Point mutations in a minibinder against RuvC

The target is the bacterial crossover junction endodeoxyribonuclease RuvC.

Target sequence: MIICGIDPGTRTTGYGILDISASNSRYIAHGIISPTDKDLGKRLEAIFKELSKVLDKYSPAEIAVETSFYAINAQSALRLGQVRGVVILAATLMHIPVFEYTPTEVKKATCGYGRAGKAQVATMVRILLGLPKDSLMPEDASDALAVCVCHSSSRLMKGLAI

Starting minibinder sequence: MSEAERDERRLVQLLFRAIGTRDPRTRRRLMRRARTVARRLKRALSELQPEALSEGEYFAKAVLRAAERELERLRREAGQ

This is the structural model for those sequences.
């Protein structure tokens, strides 16, 4: 079963693709989406189009999204909500169920406790996926793969998709 | 830093070297050393009260579980 994990961000959105059919999750792909247009509508359009291409390419059966409402300021909080809405729209148009996880849930599922640091998350993602330490993986992509790992272990108890 | 936290860091180091090396003899040696450290870490964690684990010990426990799976995967690939 193919799953897609999403780490929405104020500047970049990370995504990860895993196959969770076997006892060990198998890495397929990762990437980031970093729109640069000054116009908000154009940035949201770019995220939607690029995510839709990713979903078309990998055909995930489920999407997992990390949700965070804690941001440096109100504008950043608003932008995170707008990116989340674009992700949900893209998934809905493609009939893919969306599951949401808090940062604490992702850290606990990957690292054993909810206040894990970014370096610990990256370490666990690499071990769990059998990736070398020097593999090119931006932090936002590593975080998106961590969302995949969290979903792989949590999906059967999560209940209904949103 | 506890003995478990030191063993966790050593286990991670050995795993990444084993994953990254192209030499099968070096990989087998690193895997043997990693299994020795994993057994020591497992014993150290089993001696601790589960309800009293520090954050570092919780992380070491997560590393141990992931490392055991990865070492088994590498063994199967080498045995074929």
């Amino acid at each position: 079963m193919i799953i897609c994990g999403i780490d929405p961000g104020t500047r970049t959105t990370g995504y990860g693709i895993l196959d969770i059919s076997a006892s060990n999750s198998r890495y397929i792909a990762h990437g980031i989406i970093s729109p640069t247009d000054k116009d908000l509508g154009k940035r949201l359009e770019a995220i939607f189009k690029e995510l839709s291409k990713v979903l078309d390419k990998y055909s995930p059966a489920e999407i997992a999204v990390e949700t965070s409402f804690y941001a440096i300021n109100a504008q950043s909080a608003l932008r995170l909500g707008q990116v989340r809405g674009v992700v949900i729209l893209a998934a809905t148009l493609m009939h893919i169920p969306v599951f949401e996880y808090t940062p604490t849930e992702v850290k606990k599922a990957t690292c054993g406790y909810g206040r894990a640091g970014k370096a610990q998350v990256a370490t666990m993602v690499r071990i769990l996926l059998g990736l070398p330490k020097d593999s090119l993986m931006p932090e936002d992509a590593s975080d998106a793969l961590a969302v995949c790992v969290c979903h792989s272990s949590s999906r059967l108890m999560k209940g209904l998709a949103i | 830093m506890s003995e478990a936290e030191r063993d966790e860091r050593r286990l991670v180091q050995l795993l990444f070297r084993a994953i990254g090396t192209r030499d099968p003899r070096t990989r087998r040696r690193l895997m043997r050393r990693a299994r020795t450290v994993a057994r020591r870490l497992k014993r150290a964690l089993s001696e601790l009260q589960p309800e009293a684990l520090s954050e570092g010990e919780y992380f070491a426990k997560a590393v141990l579980r992931a490392a055991e799976r990865e070492l088994e995967r590498l063994r199967r690939e080498a045995g074929q």

All structures and effects on binding reported here come from computation, not from experiment.

Under Ala62Gly, the interface with the target is predicted to become much weaker. In the starting sequence, Ala62 lies in the binder's third helix and rests its methyl group against target Cys111. The mutant cannot be placed on the target with confidence. Glycine removes that methyl group and also tends to loosen a helix, and either effect could account for the loss.

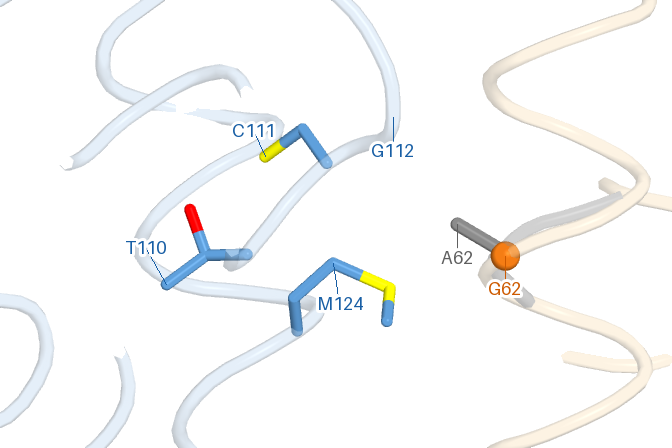
Ala62Gly is overlaid on the parent pose near target Cys111 and Met124, with the old side chain in gray, the new residue in orange and target residues in blue. In every panel, a dashed line is a polar contact in that particular model; the text goes by what most predictions agree on, which may be fewer bonds.

The Phe16Val mutant is predicted to bind far more weakly than the parent sequence. Phe16, in the binder's first helix, spreads its ring across target Thr123, Arg126, Ile127 and Lys133, and with valine no reliable binding arrangement emerges. Valine is also hydrophobic, but is probably too short to cover the same surface.

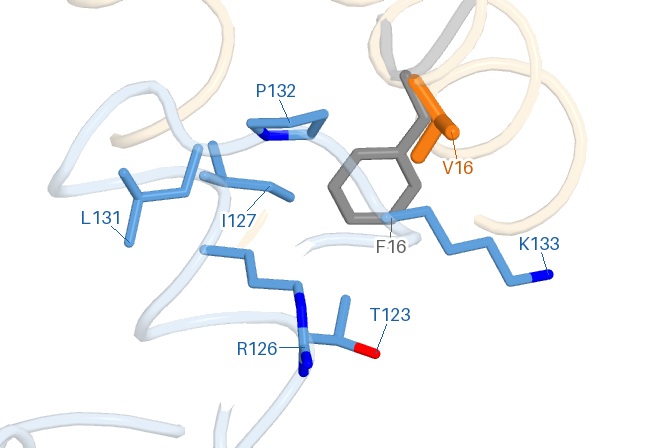
Phe16Val is overlaid on the parent pose beside target Thr123, Arg126, Ile127 and Lys133.

When Arg27Lys is made in the binder, predicted binding goes up. Position 27 lies in the second helix, and neither arginine nor lysine makes a persistent contact with the target from there. The exchange keeps the positive charge, and the contacts at this position do not explain the gain. The mutant becomes the parent sequence.

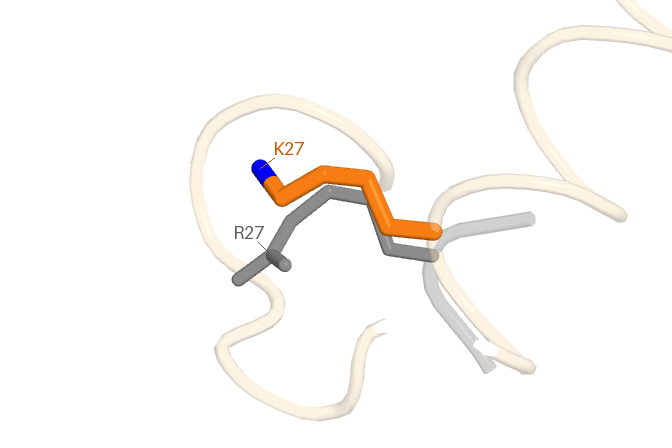
Arg27Lys is shown with no target residue near enough to be drawn.

With Phe16Ser, the modelled interface becomes much weaker. In the new parent sequence, the binder's Phe16 touches target Thr123, Arg126, Ile127, Pro132 and Lys133. The mutant docks differently, with Ser16 lying against target Cys111 and Met124 and forming hydrogen bonds to Gln120 and the backbone of Cys111. These polar contacts belong to another arrangement, which apparently does not make up for the broad packing of the ring.

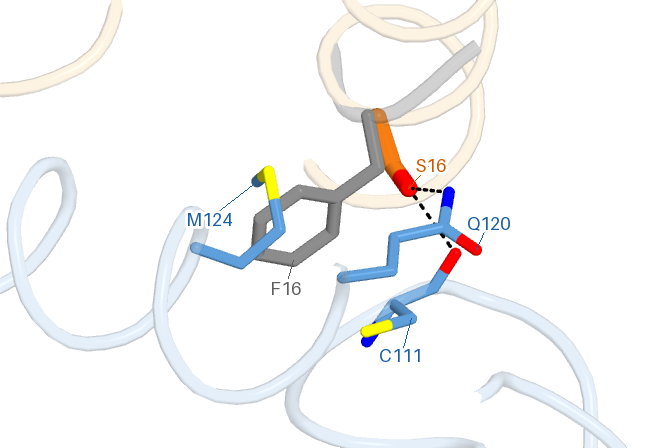
Phe16Ser is shown with the parent binder overlaid on the mutant pose, near target Cys111, Gln120 and Met124.

Compared with the parent sequence, the Glu55Asn mutant is expected to bind much less tightly. Glu55, in the binder's third helix, lies against target Tyr113 and forms a salt bridge with Arg115 in the same target loop. Neutral asparagine cannot supply that charge pairing. The binder adopts a different position in which Asn55 meets target Met1, suggesting that the salt bridge helps to hold the original arrangement.

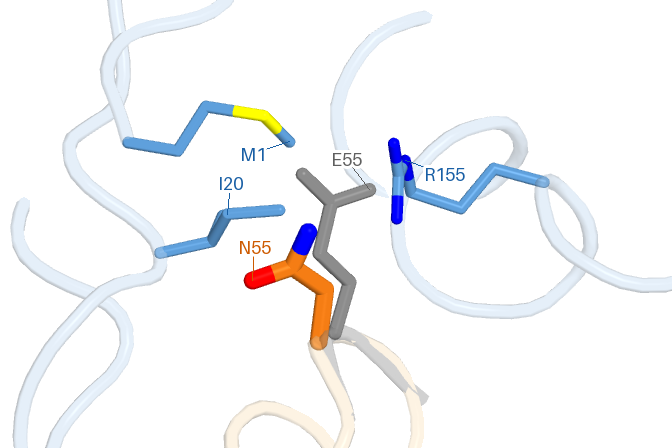
Glu55Asn is shown with the parent binder overlaid on the mutant pose, near target Met1, Ile20 and Arg155.

Introducing Tyr58Glu raises predicted binding. Position 58 sits one helical turn from Glu55 in the binder, and both the old tyrosine and the new glutamate contact target Tyr113. No new partner appears for this residue, so the contacts leave the improvement unexplained, although the side chain is now smaller and negatively charged. Tyr58Glu joins Arg27Lys in the parent sequence.

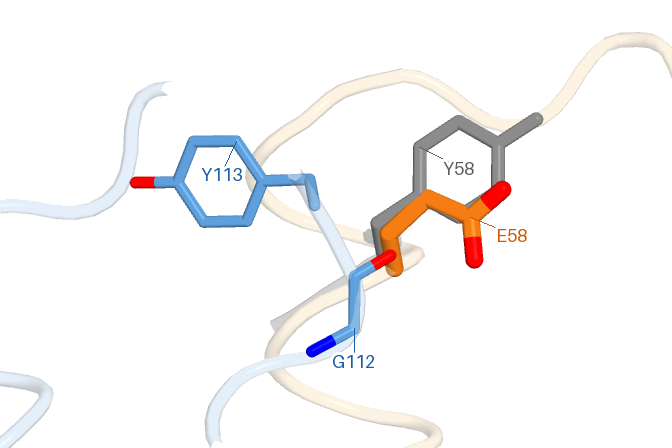
Tyr58Glu is shown beside target Gly112 and Tyr113.

Under Glu58Gln, the predicted interface is neither appreciably stronger nor weaker. Glutamine has nearly the shape of glutamate without its charge, and it keeps the contact with target Tyr113. A negative charge at binder position 58 therefore seems unnecessary. The parent sequence retains Glu58.

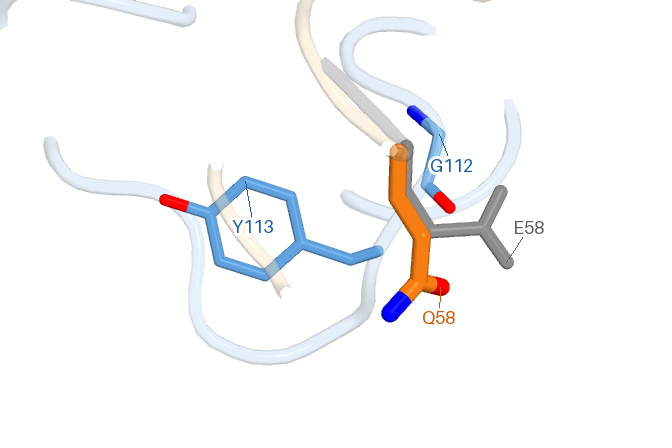
Glu58Gln is shown next to target Gly112 and Tyr113.

The Glu58His mutant and the parent sequence are predicted to bind about equally well. Histidine also rests against target Tyr113, so this binder position accommodates an acid, an amide or a small polar ring. All are smaller and more polar than the original tyrosine, which may be what suits them to this spot beside the target loop. Glu58 again stays in place.

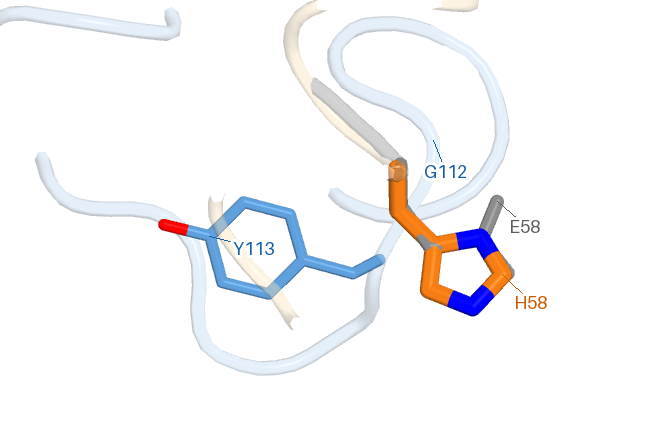
Glu58His is shown alongside target Gly112 and Tyr113.

If Phe16Val is made in the parent sequence that now carries Arg27Lys + Tyr58Glu, computed binding goes down. Of the ring's partners on the target, valine keeps only Lys133, losing Thr123, Arg126, Ile127 and Pro132. Binder Ile19 picks up contacts with target Leu131 and Pro132, but these do not restore the interface. The penalty is smaller than in the starting sequence, perhaps because the improved background better tolerates a loss of packing.

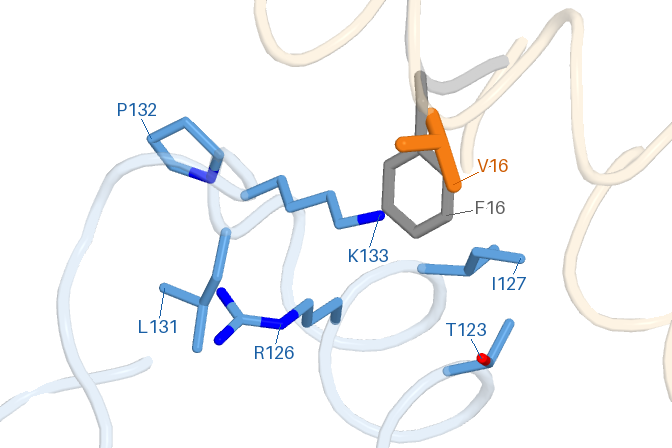
Phe16Val is shown among target Thr123, Arg126, Ile127, Pro132 and Lys133.

With Phe16Gly, the interface is expected to become far weaker. Lacking a side chain, binder position 16 has no lasting contact with the target. Elsewhere, binder Val12 shifts from target Ile127 to Thr123, binder Ile19 gains target Pro132, and binder Ala66 gains target Ile127. These adjustments appear to be a poor substitute for the ring, and glycine may also destabilize the first helix.

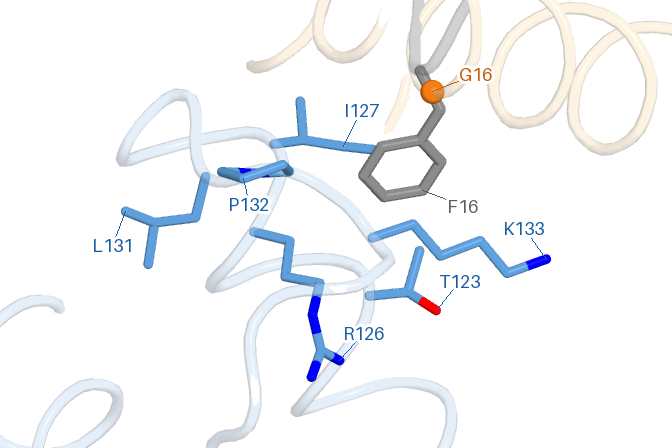
Phe16Gly is shown with target Thr123, Arg126, Ile127, Pro132 and Lys133.

Relative to the parent sequence, the Glu55Arg mutant has a much lower predicted affinity. The mutation puts a positive side chain where the binder's glutamate touches target Tyr113 and pairs with target Arg115, and the resulting complex is too uncertain to interpret. Repulsion between the arginines is plausible. Since neutral asparagine is also very costly, however, loss of the salt bridge may be explanation enough.

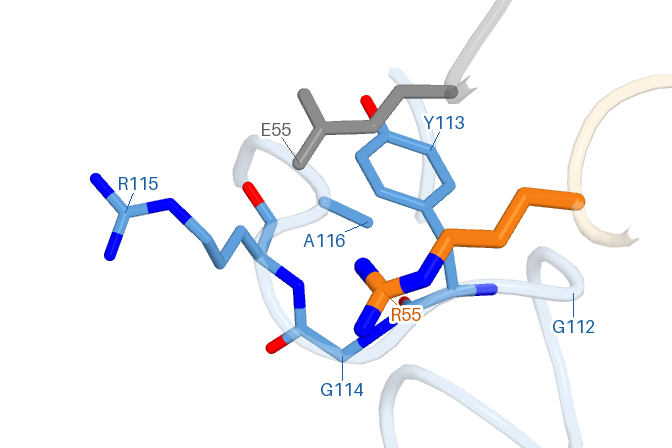
Glu55Arg is overlaid on the parent pose near target Tyr113 and Arg115.

Making Ile19Tyr sharply lowers predicted binding. Ile19 lies one turn beyond Phe16 in the binder's first helix and contacts Gly130 in a target loop. The mutant has no dependable placement on the target. Packing against glycine means a close approach to the backbone, which may leave too little room for the longer, rigid side chain of tyrosine.

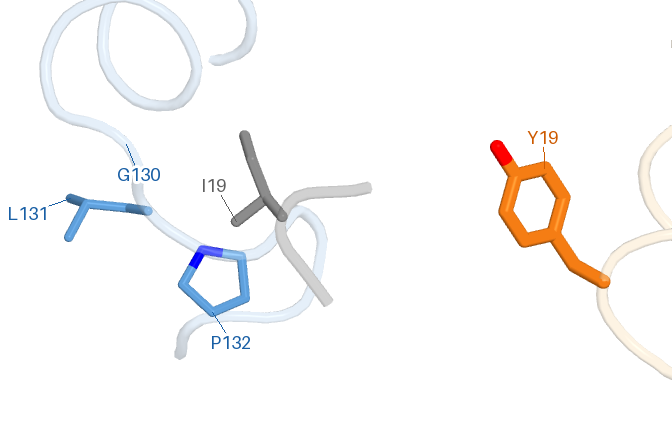
Ile19Tyr is overlaid on the parent pose beside target Gly130, Leu131 and Pro132.

Under Ala62Lys, the computed interface becomes much weaker. A long, charged side chain replaces the binder methyl group that meets target Cys111, and the mutant's docking is uncertain. Lysine probably crowds the site or buries a charge there. Together with the glycine result, this suggests a close fit that suits a small, helix-favoring residue.

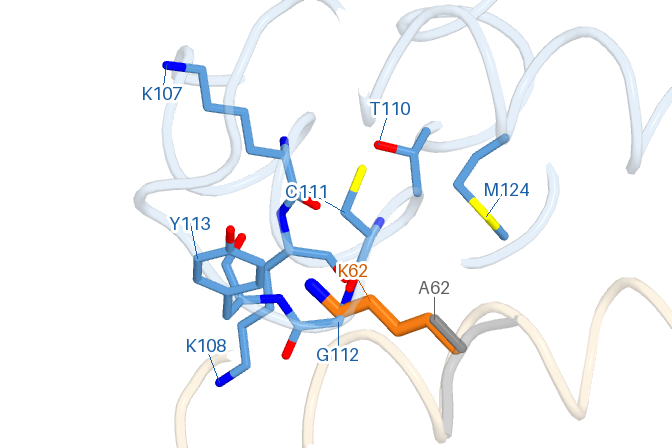
Ala62Lys is overlaid on the parent pose near target Lys107, Lys108, Cys111, Tyr113 and Met124.

The Phe16Tyr mutant is predicted to bind more weakly than the parent sequence. Tyrosine preserves the contacts with target Thr123, Arg126 and Lys133 but loses those with Ile127 and Pro132, while binder Val12 gains target Thr123. The added hydroxyl may displace the ring from its most nonpolar partners. An aromatic ring alone thus seems insufficient to reproduce the fit of phenylalanine.

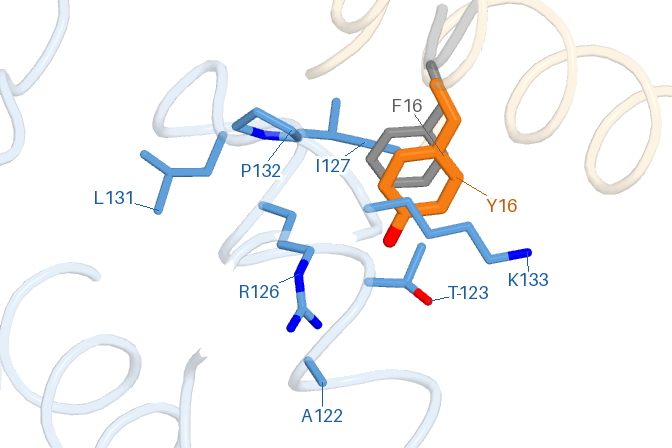
Phe16Tyr is shown among target Thr123, Arg126, Ile127, Pro132 and Lys133.

When Leu15Lys is introduced, modelled binding falls steeply. Leu15, next to Phe16 in the binder's first helix, makes a hydrophobic contact with target Ile127, and the lysine mutant yields no trustworthy complex. The likely cost is that of replacing a branched hydrocarbon with a charged side chain against a nonpolar part of the target helix.

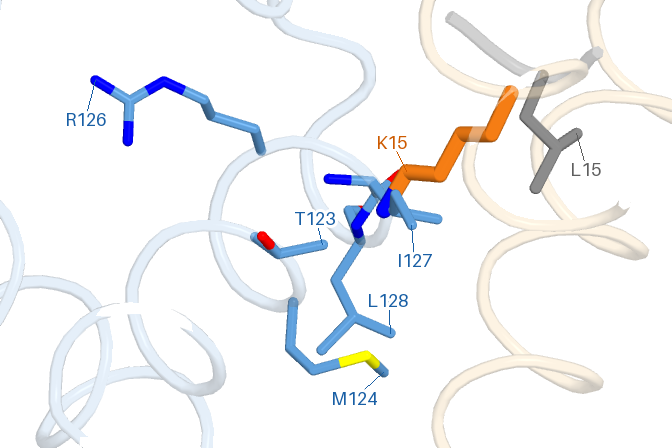
Leu15Lys is overlaid on the parent pose near target Thr123, Met124, Ile127 and Leu128.

The best design in the series is Arg27Lys + Tyr58Glu. It is predicted to bind far more tightly than the starting sequence, and its interface is modelled with confidence.

Final sequence: MSEAERDERRLVQLLFRAIGTRDPRTKRRLMRRARTVARRLKRALSELQPEALSEGEEFAKAVLRAAERELERLRREAGQ

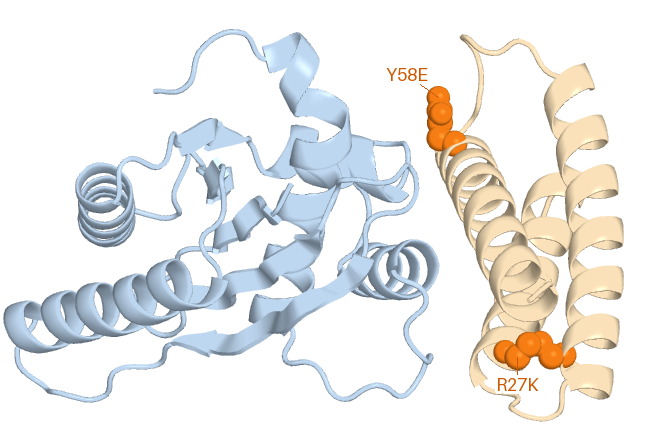
The whole final complex is shown with the target in pale blue, the binder in pale orange and the side chains from Arg27Lys + Tyr58Glu as orange spheres.

The predictions favor a binder that presents a largely nonpolar face to RuvC, supported by a salt bridge. On the binder's first helix, they favor phenylalanine at position 16, spanning the target's Thr123 to Ile127 helical segment and the following loop, over valine, serine, glycine or tyrosine. Beside it, they favor hydrophobic Leu15 against target Ile127 and aliphatic Ile19 against target Gly130. On the third helix, they favor acidic Glu55 opposite target Arg115, small Ala62 against target Cys111, and glutamate, glutamine or histidine at position 58 beside target Tyr113. Away from the interface, lysine is preferred to arginine at binder position 27 for reasons that remain unclear.

The rest of the modelled interface is untested by mutation: binder Phe59 contacts target Cys111, Tyr113, Gln120 and Met124, while binder Val12, Val63 and Ala66 meet target Ile127, Met124 and Leu128, respectively. In the binder, the predictions argue against replacing Phe16, removing or reversing the charge at position 55, placing lysine at position 15 or 62, trimming Ala62 to glycine, and enlarging Ile19 to tyrosine.